# Mutations in a nanobody modelled against ComK

A binder to this site on ComK, the competence transcription factor of Bacillota, has to cover aromatic and aliphatic side chains interspersed with amides and basic residues. Burying the nonpolar groups is favorable, but polar groups buried alongside them lose their water and need new hydrogen-bond partners.

ComK sequence: MVKEDERMYHACLSTHNYLNEMCLMNGFSLKGRQEAFIYQMKTKKFIPVVVNISKQEVYFPTKSKKAHDCIWINYANIQNVMYYHSYCRISFKDGTFLDCDHPKRIRNSMHLIFRFLNKNTPF

Starting nanobody sequence: EVQLVESGGGLVQTGGSLRLSCTASGSLASINNIGWYRQVPGTQYELVAGIMSTGLKLYEDSVKGRFTISRDNAKNTLYLQMNSLKPEDTGMYYCAGFRASSGTSSWGQGTQVTVSS

Computed backbone of the complex, before any changes:
């Protein structure tokens, strides 16, 4: 399931195929984007999918991509995140929100994508 | 192209405070993700604190409650207020920002922070 705007999209294709089509519309494959991300960021799990850097369209999963209730979130749509002890609330620019039971995972994904966008180092 | 220049580093004792400044040569408001990174030589860069274009602030766990990031777009300046400093905060601090319109990032040359016991 992919969160795009004020609607939850249940893609006509699997989540994998939907994200791959988004990547292809931007001139590359999902596999290629994930391999490049792993290479550049040295990440091992919860790999974000980079669709469009100039629009900050980077999708990340709320939990394992194999989980039936995994939701993929577009970083560009996030307005705010409120962290509580056992959950966080992700507020989107369209005024909708999602509650997630894994606040540390959400925070780690947000930090990872932020670092990716700033990856040009002075050395 | 936007140039970023850091200032405010120095030598301070444990428990002390410093305020870092990062001044942009162009409009700071045009920079979508801007933040502070630190490095001890021989280690990887660590994101200390960042601000997204929405105003959402991100903090590394070890600095939460001690450091405060802020930006003043009218002065084209990003700040990092560092309180209750510890020796492990020692490092070179860099200001870095991503500009979505060009798809590029910019980094300053860094300012040294040294926290003595």
């Amino acid at each position: 399931m992919v969160k795009e705007d004020e609607r939850m999209y249940h893609a006509c294709l699997s989540t994998h195929n939907y994200l791959n089509e988004m990547c292809l519309m931007n001139g590359f494959s999902l596999k290629g984007r994930q391999e490049a991300f792993i290479y550049q960021m040295k990440t091992k799990k919860f790999i974000p999918v980079v669709v469009n850097i100039s629009k900050q369209e980077v999708y990340f999963p709320t939990k394992s991509k194999k989980a039936h209730d995994c939701i993929w979130i577009n970083y560009a749509n996030i307005q705010n995140v409120m962290y509580y002890h056992s959950y966080c609330r992700i507020s989107f620019k369209d005024g909708t929100f999602l509650d997630c039971d894994h606040p540390k995972r959400i925070r780690n994904s947000m930090h990872l994508i932020f670092r990716f966008l700033n990856k040009n180092t002075p050395f | 192209e936007v140039q970023l220049v850091e200032s405010g580093g120095g030598l301070v004792q444990t428990g002390g405070s410093l305020r870092l400044s990062c001044t942009a040569s162009g409009s700071l408001a045009s920079i979508n993700n801007i933040g502070w990174y630190r490095q001890v030589p021989g280690t990887q860069y660590e994101l200390v604190a960042g601000i997204m274009s929405t105003g959402l602030k991100l903090y590394e766990d070890s600095v939460k409650g001690r450091f405060t990031i802020s930006r003043d777009n009218a002065k084209n300046t990003l700040y990092l207020q560092m309180n209750s400093l510890k020796p492990e905060d020692t490092g070179m601090y860099y200001c870095a920002g991503f500009r979505a319109s060009s798809g590029t990032s910019s980094w300053g040359q860094g300012t040294q922070v040294t926290v003595s016991s």

Residues are numbered sequentially along each chain, not by an antibody convention. All structures and outcomes come from computational prediction, and none is an experimental measurement.

At the start, the nanobody's CDR1, CDR2 and framework meet the target's Phe114, while CDR3 and the framework meet Asn118 on the same helix. Each candidate mutates the nanobody and is compared with the working design, the best-ranked sequence up to that point.

## Glutamine in place of Asn33

In CDR1, Asn33 hydrogen-bonds to the target's Tyr75 and rests against Phe114. Glutamine here is predicted to improve binding, and the candidate becomes the working design.

Gln33 keeps both contacts, packs against the target's Leu117, and adds hydrogen bonds to Gln56, Asn118 and the Phe114 backbone. The extra methylene probably brings the amide within reach of these partners. Elsewhere, the nanobody's Ala96 backbone bonds to the target's Asn118, and its Lys64 no longer lies near the target's like-charged Arg107.

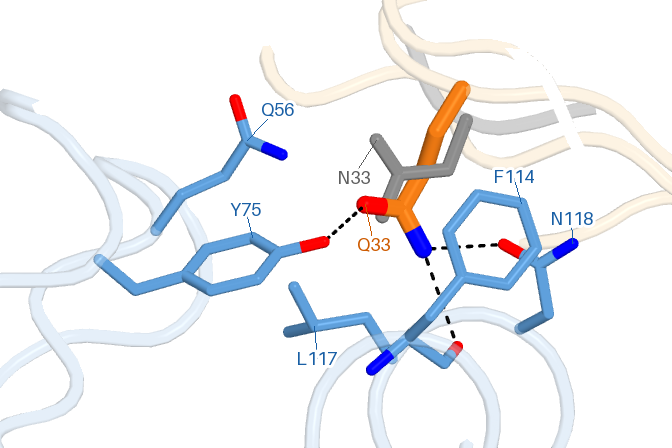
Glutamine (orange) in place of Asn33 (gray), with the target's Gln56, Tyr75, Phe114, Leu117 and Asn118 in blue. Each close-up shows one of several predicted models, with close polar atoms joined by dashes; some don't hold up in repeat predictions, and the text doesn't count them.

## Serine in place of Ala100

Ala100, in CDR3, only grazes the target's Ser54. With serine, predicted affinity is lower, and alanine stays. The added hydroxyl gains no hydrogen bond and the contact remains marginal, so the contacts do not explain the loss.

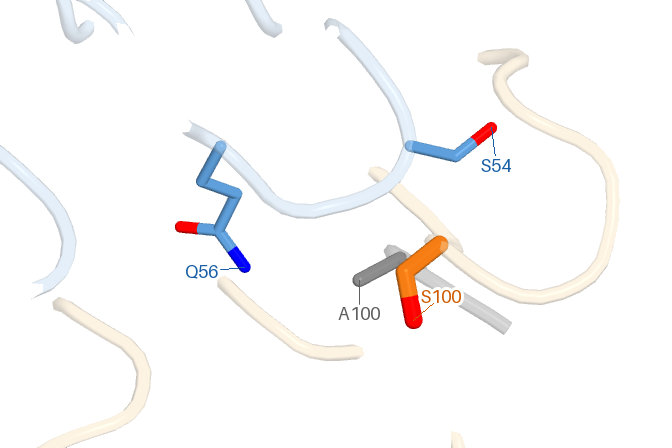
Serine in place of Ala100, with the target's Ser54 and Gln56.

## Tryptophan in place of Ile51 and leucine in place of Phe98

Ile51 of CDR2 hardly touches the target's Phe114, whereas Phe98 of CDR3 lies against Ile53, Gln56 and Leu117. The pair ranks far worse and is dropped.

No reliable complex emerges. Position 51 usually faces into a nanobody's fold, where an indole may not fit, but the effects of the two mutations cannot be separated.

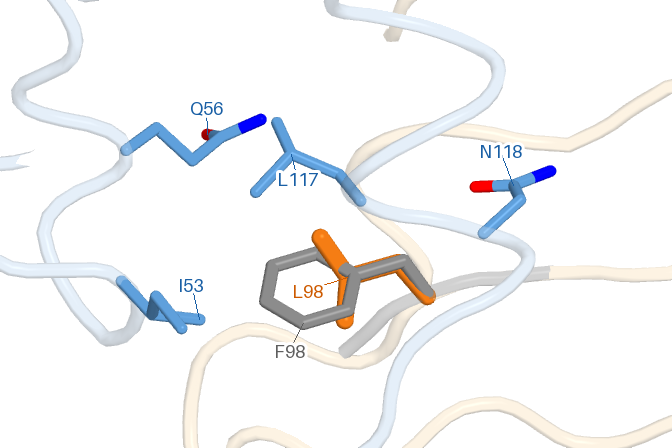
Leucine in place of Phe98, overlaid on the earlier design's pose, with the target's Ile53, Gln56, Leu117 and Asn118.

## Arginine in place of Gln33

Gln33 links the target's Gln56, Tyr75, Phe114 and Asn118 through hydrogen bonds. Arginine is predicted to impair binding severely, so glutamine remains.

The binding mode becomes uncertain. Asparagine and glutamine are neutral and both donate and accept hydrogen bonds. The longer, charged arginine side chain only donates, which probably suits this partly nonpolar spot poorly.

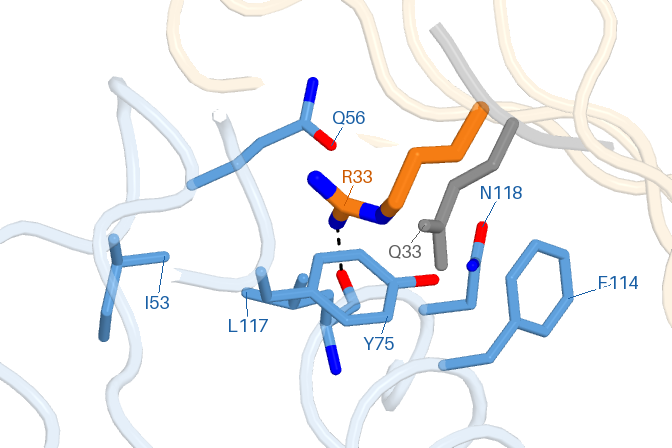
Arginine in place of Gln33, with the target's Ile53, Gln56, Tyr75, Phe114, Leu117 and Asn118.

## Threonine in place of Ser105

Ser105, in CDR3, sits against the target's Asn118 and hydrogen-bonds to its backbone. Predicted affinity is much lower with threonine, and serine is kept.

This candidate has no dependable placement on ComK. Because threonine retains the hydroxyl, its added methyl is the likely difficulty, crowding the helix end or changing the loop's preferred shape.

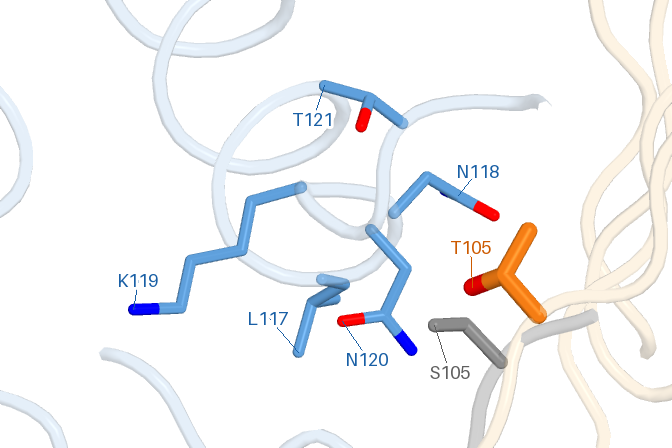
Threonine in place of Ser105, with the target's Leu117, Asn118, Lys119, Asn120 and Thr121.

## Arginine in place of Thr104

Thr104 of CDR3 has no consistent contact with ComK. The arginine candidate ranks better and becomes the working design.

Arg104 merely brushes Asn120 in a target loop, and the nanobody's Lys64 is again close to the target's Arg107. Neither change accounts for the gain.

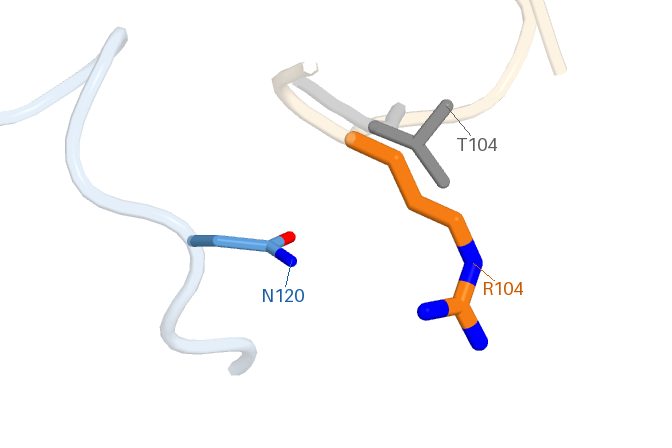
Arginine in place of Thr104, with the target's Asn120.

## Leucine in place of Met52 and valine in place of Phe98

Met52 of CDR2 contacts the target's Tyr75 and Phe114, and Phe98 covers its Ile53, Gln56 and Leu117. Together, the mutations are predicted to improve binding, and both enter the working design.

Leu52 keeps only the Phe114 contact. Val98 gives up Ile53, retains Gln56 and Leu117, and gains Asn118. Compact aliphatic groups may sit more snugly against the helix, although neither mutation can be credited alone. An aromatic ring at 98 appears dispensable, at least alongside Leu52.

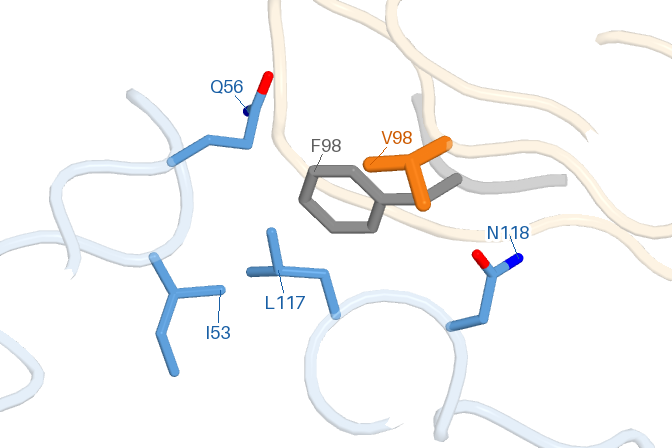
Valine in place of Phe98, with the target's Ile53, Gln56, Leu117 and Asn118.

## Tyrosine in place of both Ala100 and Ser105

Within CDR3, Ala100 lightly touches the target's Ser54 and Gln56, and Ser105 lies against Asn118. Predicted affinity falls sharply, and neither tyrosine is retained.

The complex cannot be modelled with confidence. Crowding at 105 would agree with the threonine result, though Tyr100 may also contribute.

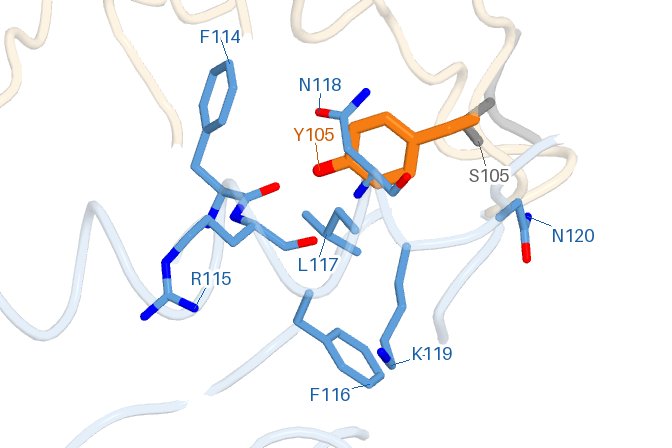
Tyrosine in place of Ser105, overlaid on the earlier design's pose, with the target's residues Phe114 through Asn120.

## Glycine in place of Thr54 and leucine in place of Ser105

Thr54 anchors CDR2 to a target strand, packing against Gln79 and hydrogen-bonding to its backbone, while Ser105 contacts Asn118. This candidate ranks far worse, leaving the working design unchanged.

No convincing pose is found. Glycine removes the side chain that meets the strand, and leucine again enlarges position 105. Either could be responsible.

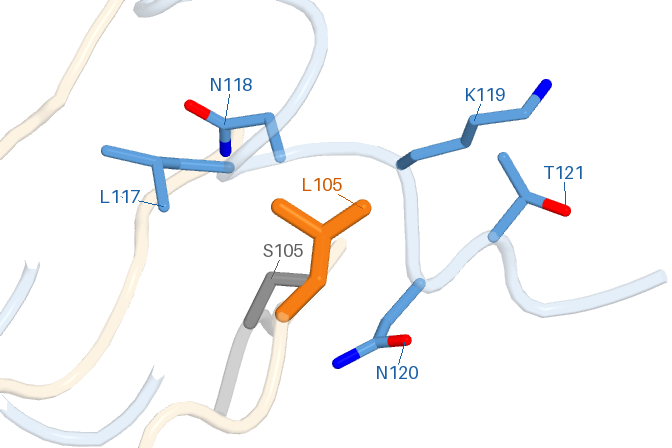
Leucine in place of Ser105, overlaid on the earlier design's pose, with the target's residues Leu117 through Thr121.

## Tyrosine in place of Gly50

Gly50, at the start of CDR2, is in faint contact with the target's Phe114. Tyrosine is predicted to impair binding greatly and is discarded.

Its orientation on ComK is unresolved. The target's ring may need the space that glycine leaves open, which a side chain would occupy.

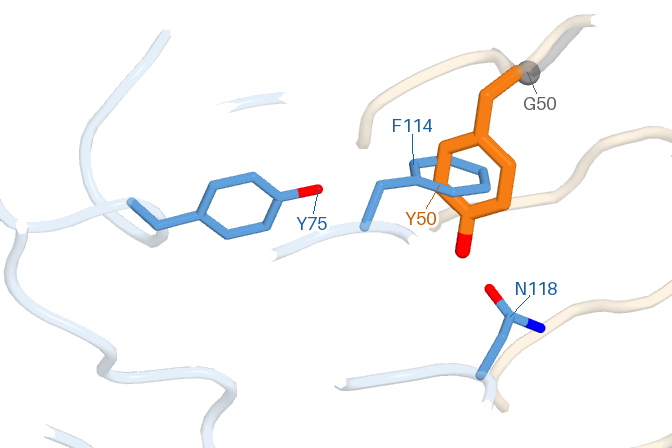
Tyrosine in place of Gly50, overlaid on the earlier design's pose, with the target's Tyr75, Phe114 and Asn118.

## Serine in place of Gly50

The same glycine beside the target's Phe114 now receives a much smaller, polar side chain. Predicted affinity is again far lower, and Gly50 stays.

A credible complex is lacking here too. The two results suggest that even a small side chain obstructs Phe114, or that the nanobody's backbone needs glycine here.

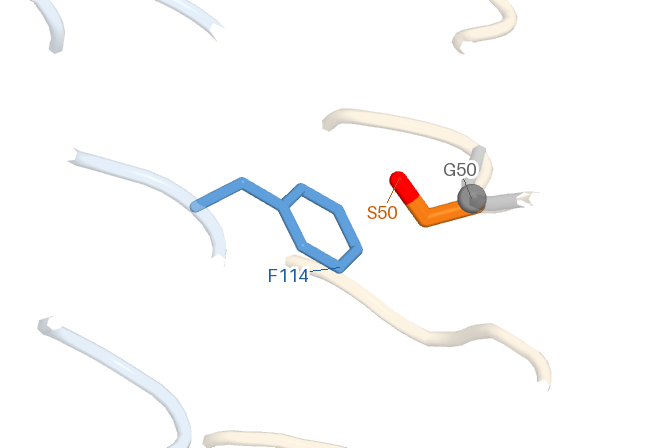
Serine in place of Gly50, overlaid on the earlier design's pose, with the target's Phe114.

## Leucine in place of Asn32

Asn32 of CDR1 hydrogen-bonds to Gln56 in a target loop. The leucine candidate ranks worse and is set aside.

Leu32 packs against Gln56 but cannot bond to its amide. The nanobody's Leu52 gains contact with the target's Tyr75, while its Tyr59 loses a backbone hydrogen bond to the target's Arg107. The added packing apparently does not repay the lost polar interactions.

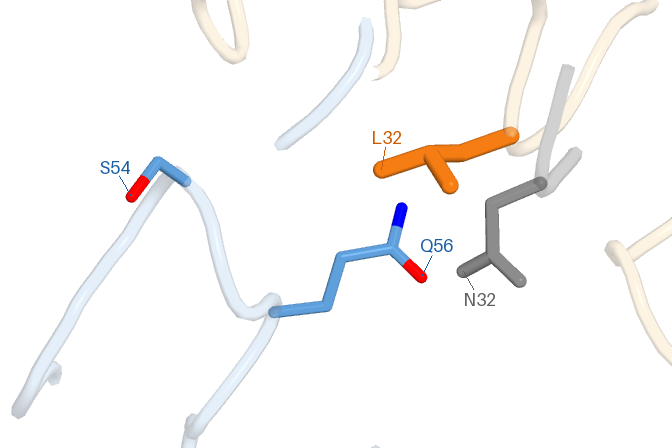
Leucine in place of Asn32, with the target's Ser54 and Gln56.

## Lysine in place of Leu58

Leu58 of CDR2 lies across Met110, His111 and Phe114 on the target's helix. Lysine is predicted to impair binding substantially, so leucine is kept.

The model offers no trustworthy pose. A charge is probably costly to bury on this largely nonpolar patch, especially with the target's Arg107 nearby.

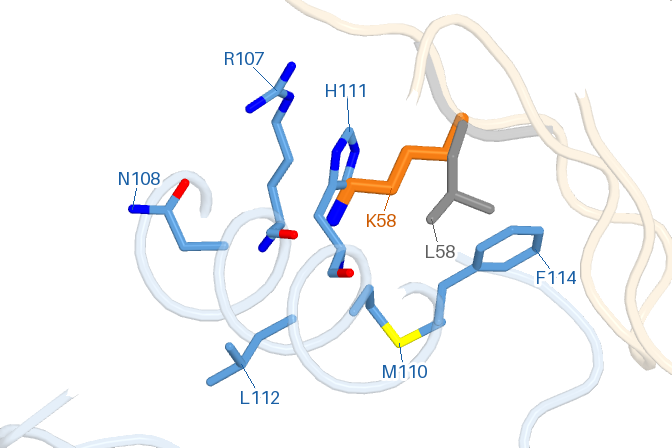
Lysine in place of Leu58, overlaid on the earlier design's pose, with the target's Arg107, Asn108, Met110, His111, Leu112 and Phe114.

## Tyrosine in place of Ile34

Ile34, in CDR1, makes only glancing contact with the target's Phe114. With tyrosine the design ranks far worse, and Ile34 remains.

Tyr34 touches Phe114 just as lightly, and the nanobody's Leu52 picks up the target's Tyr75, so the contacts leave the loss unexplained. This position normally points into the nanobody core, where a ring might disturb the support for CDR1.

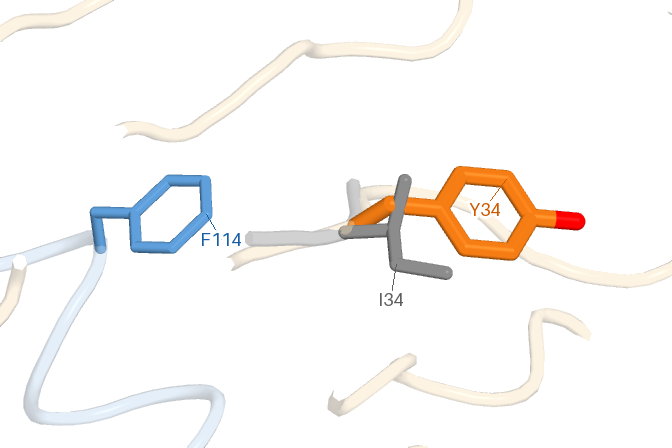
Tyrosine in place of Ile34, with the target's Phe114.

## Threonine in place of Leu58

Here a short, uncharged residue replaces the leucine that covers the target's Met110, His111 and Phe114. Predicted affinity drops steeply, and the mutation is not adopted.

As with lysine, no well-defined complex results. Charge alone therefore cannot explain both outcomes, and the patch probably needs a nonpolar group of leucine's size and shape.

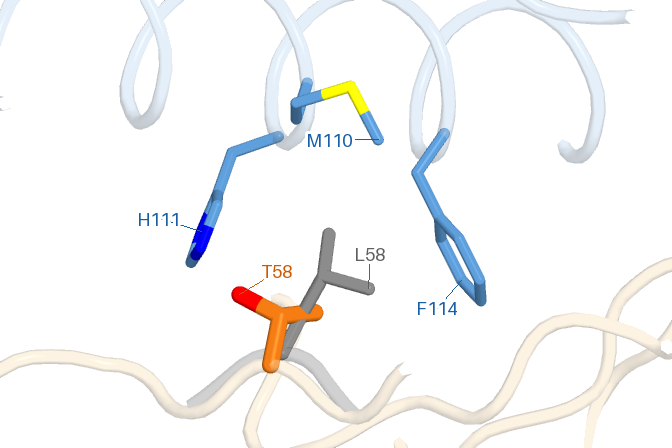
Threonine in place of Leu58, overlaid on the earlier design's pose, with the target's Met110, His111 and Phe114.

## Tyrosine in place of Ala100 and leucine in place of Ser101

Both CDR3 residues skim the target's Ser54, and Ala100 also skims Gln56. The combination ranks far worse and is not carried forward.

Its position on ComK is uncertain. Added bulk may crowd this edge of the site or reshape CDR3. Every replacement of Ala100 accompanies a poorer ranking, but tyrosine is never tested alone.

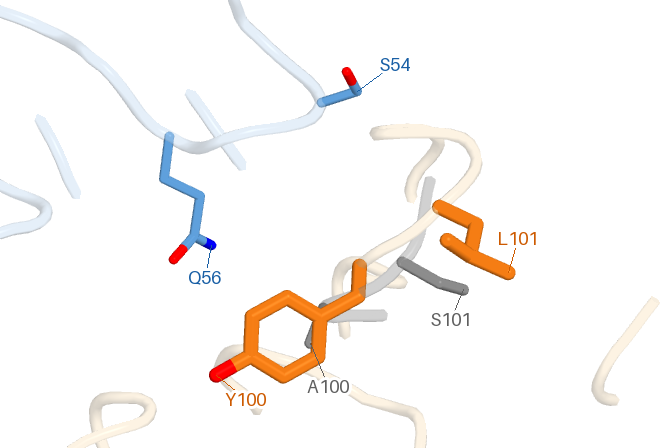
Tyrosine in place of Ala100 and leucine in place of Ser101, with the target's Ser54 and Gln56.

## The resulting design

The best design overall carries Gln33, Leu52, Val98 and Arg104. It ranks far better than the starting nanobody, and its interface is predicted with confidence.

Final nanobody sequence: EVQLVESGGGLVQTGGSLRLSCTASGSLASINQIGWYRQVPGTQYELVAGILSTGLKLYEDSVKGRFTISRDNAKNTLYLQMNSLKPEDTGMYYCAGVRASSGRSSWGQGTQVTVSS

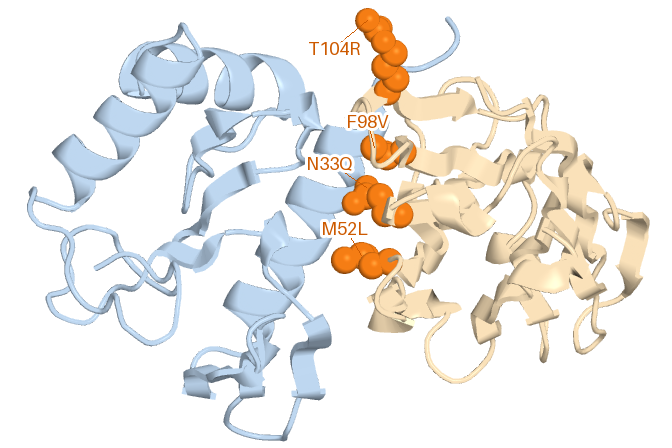
The final complex, with ComK in pale blue, the nanobody in pale orange and side chains that differ from the start as orange spheres.

## What ComK asks of a binder

The predictions favor close, mostly nonpolar packing around the target's Phe114, supplied by the nanobody's Tyr37, Leu47, Leu52 and Leu58, with Gly50 apparently leaving room. They also favor neutral amides in CDR1: Gln33 bonds to the target's Tyr75, Asn118 and Phe114 backbone, and Asn32 to Gln56. The nanobody's Val98, small Ser105 and framework Trp107 gather around the target's Asn118. Leu52 and Val98 are supported only as a pair, and Arg104 is favored for no clear reason.

At the margins, the nanobody's Thr54 and Leu56 meet the target strand from Gln79 to Val81, Tyr45 meets the target's Phe123, and Asp61 forms a salt bridge with the target's Arg107. None of these is tested by itself.

In the nanobody, the predictions argue against a positive charge at 33, polar residues at 58, a side chain at 50, loss of the amide at 32, and added bulk at 34 or 105, and more tentatively at 51 or 100. A light contact with ComK is not evidence of room for a larger residue.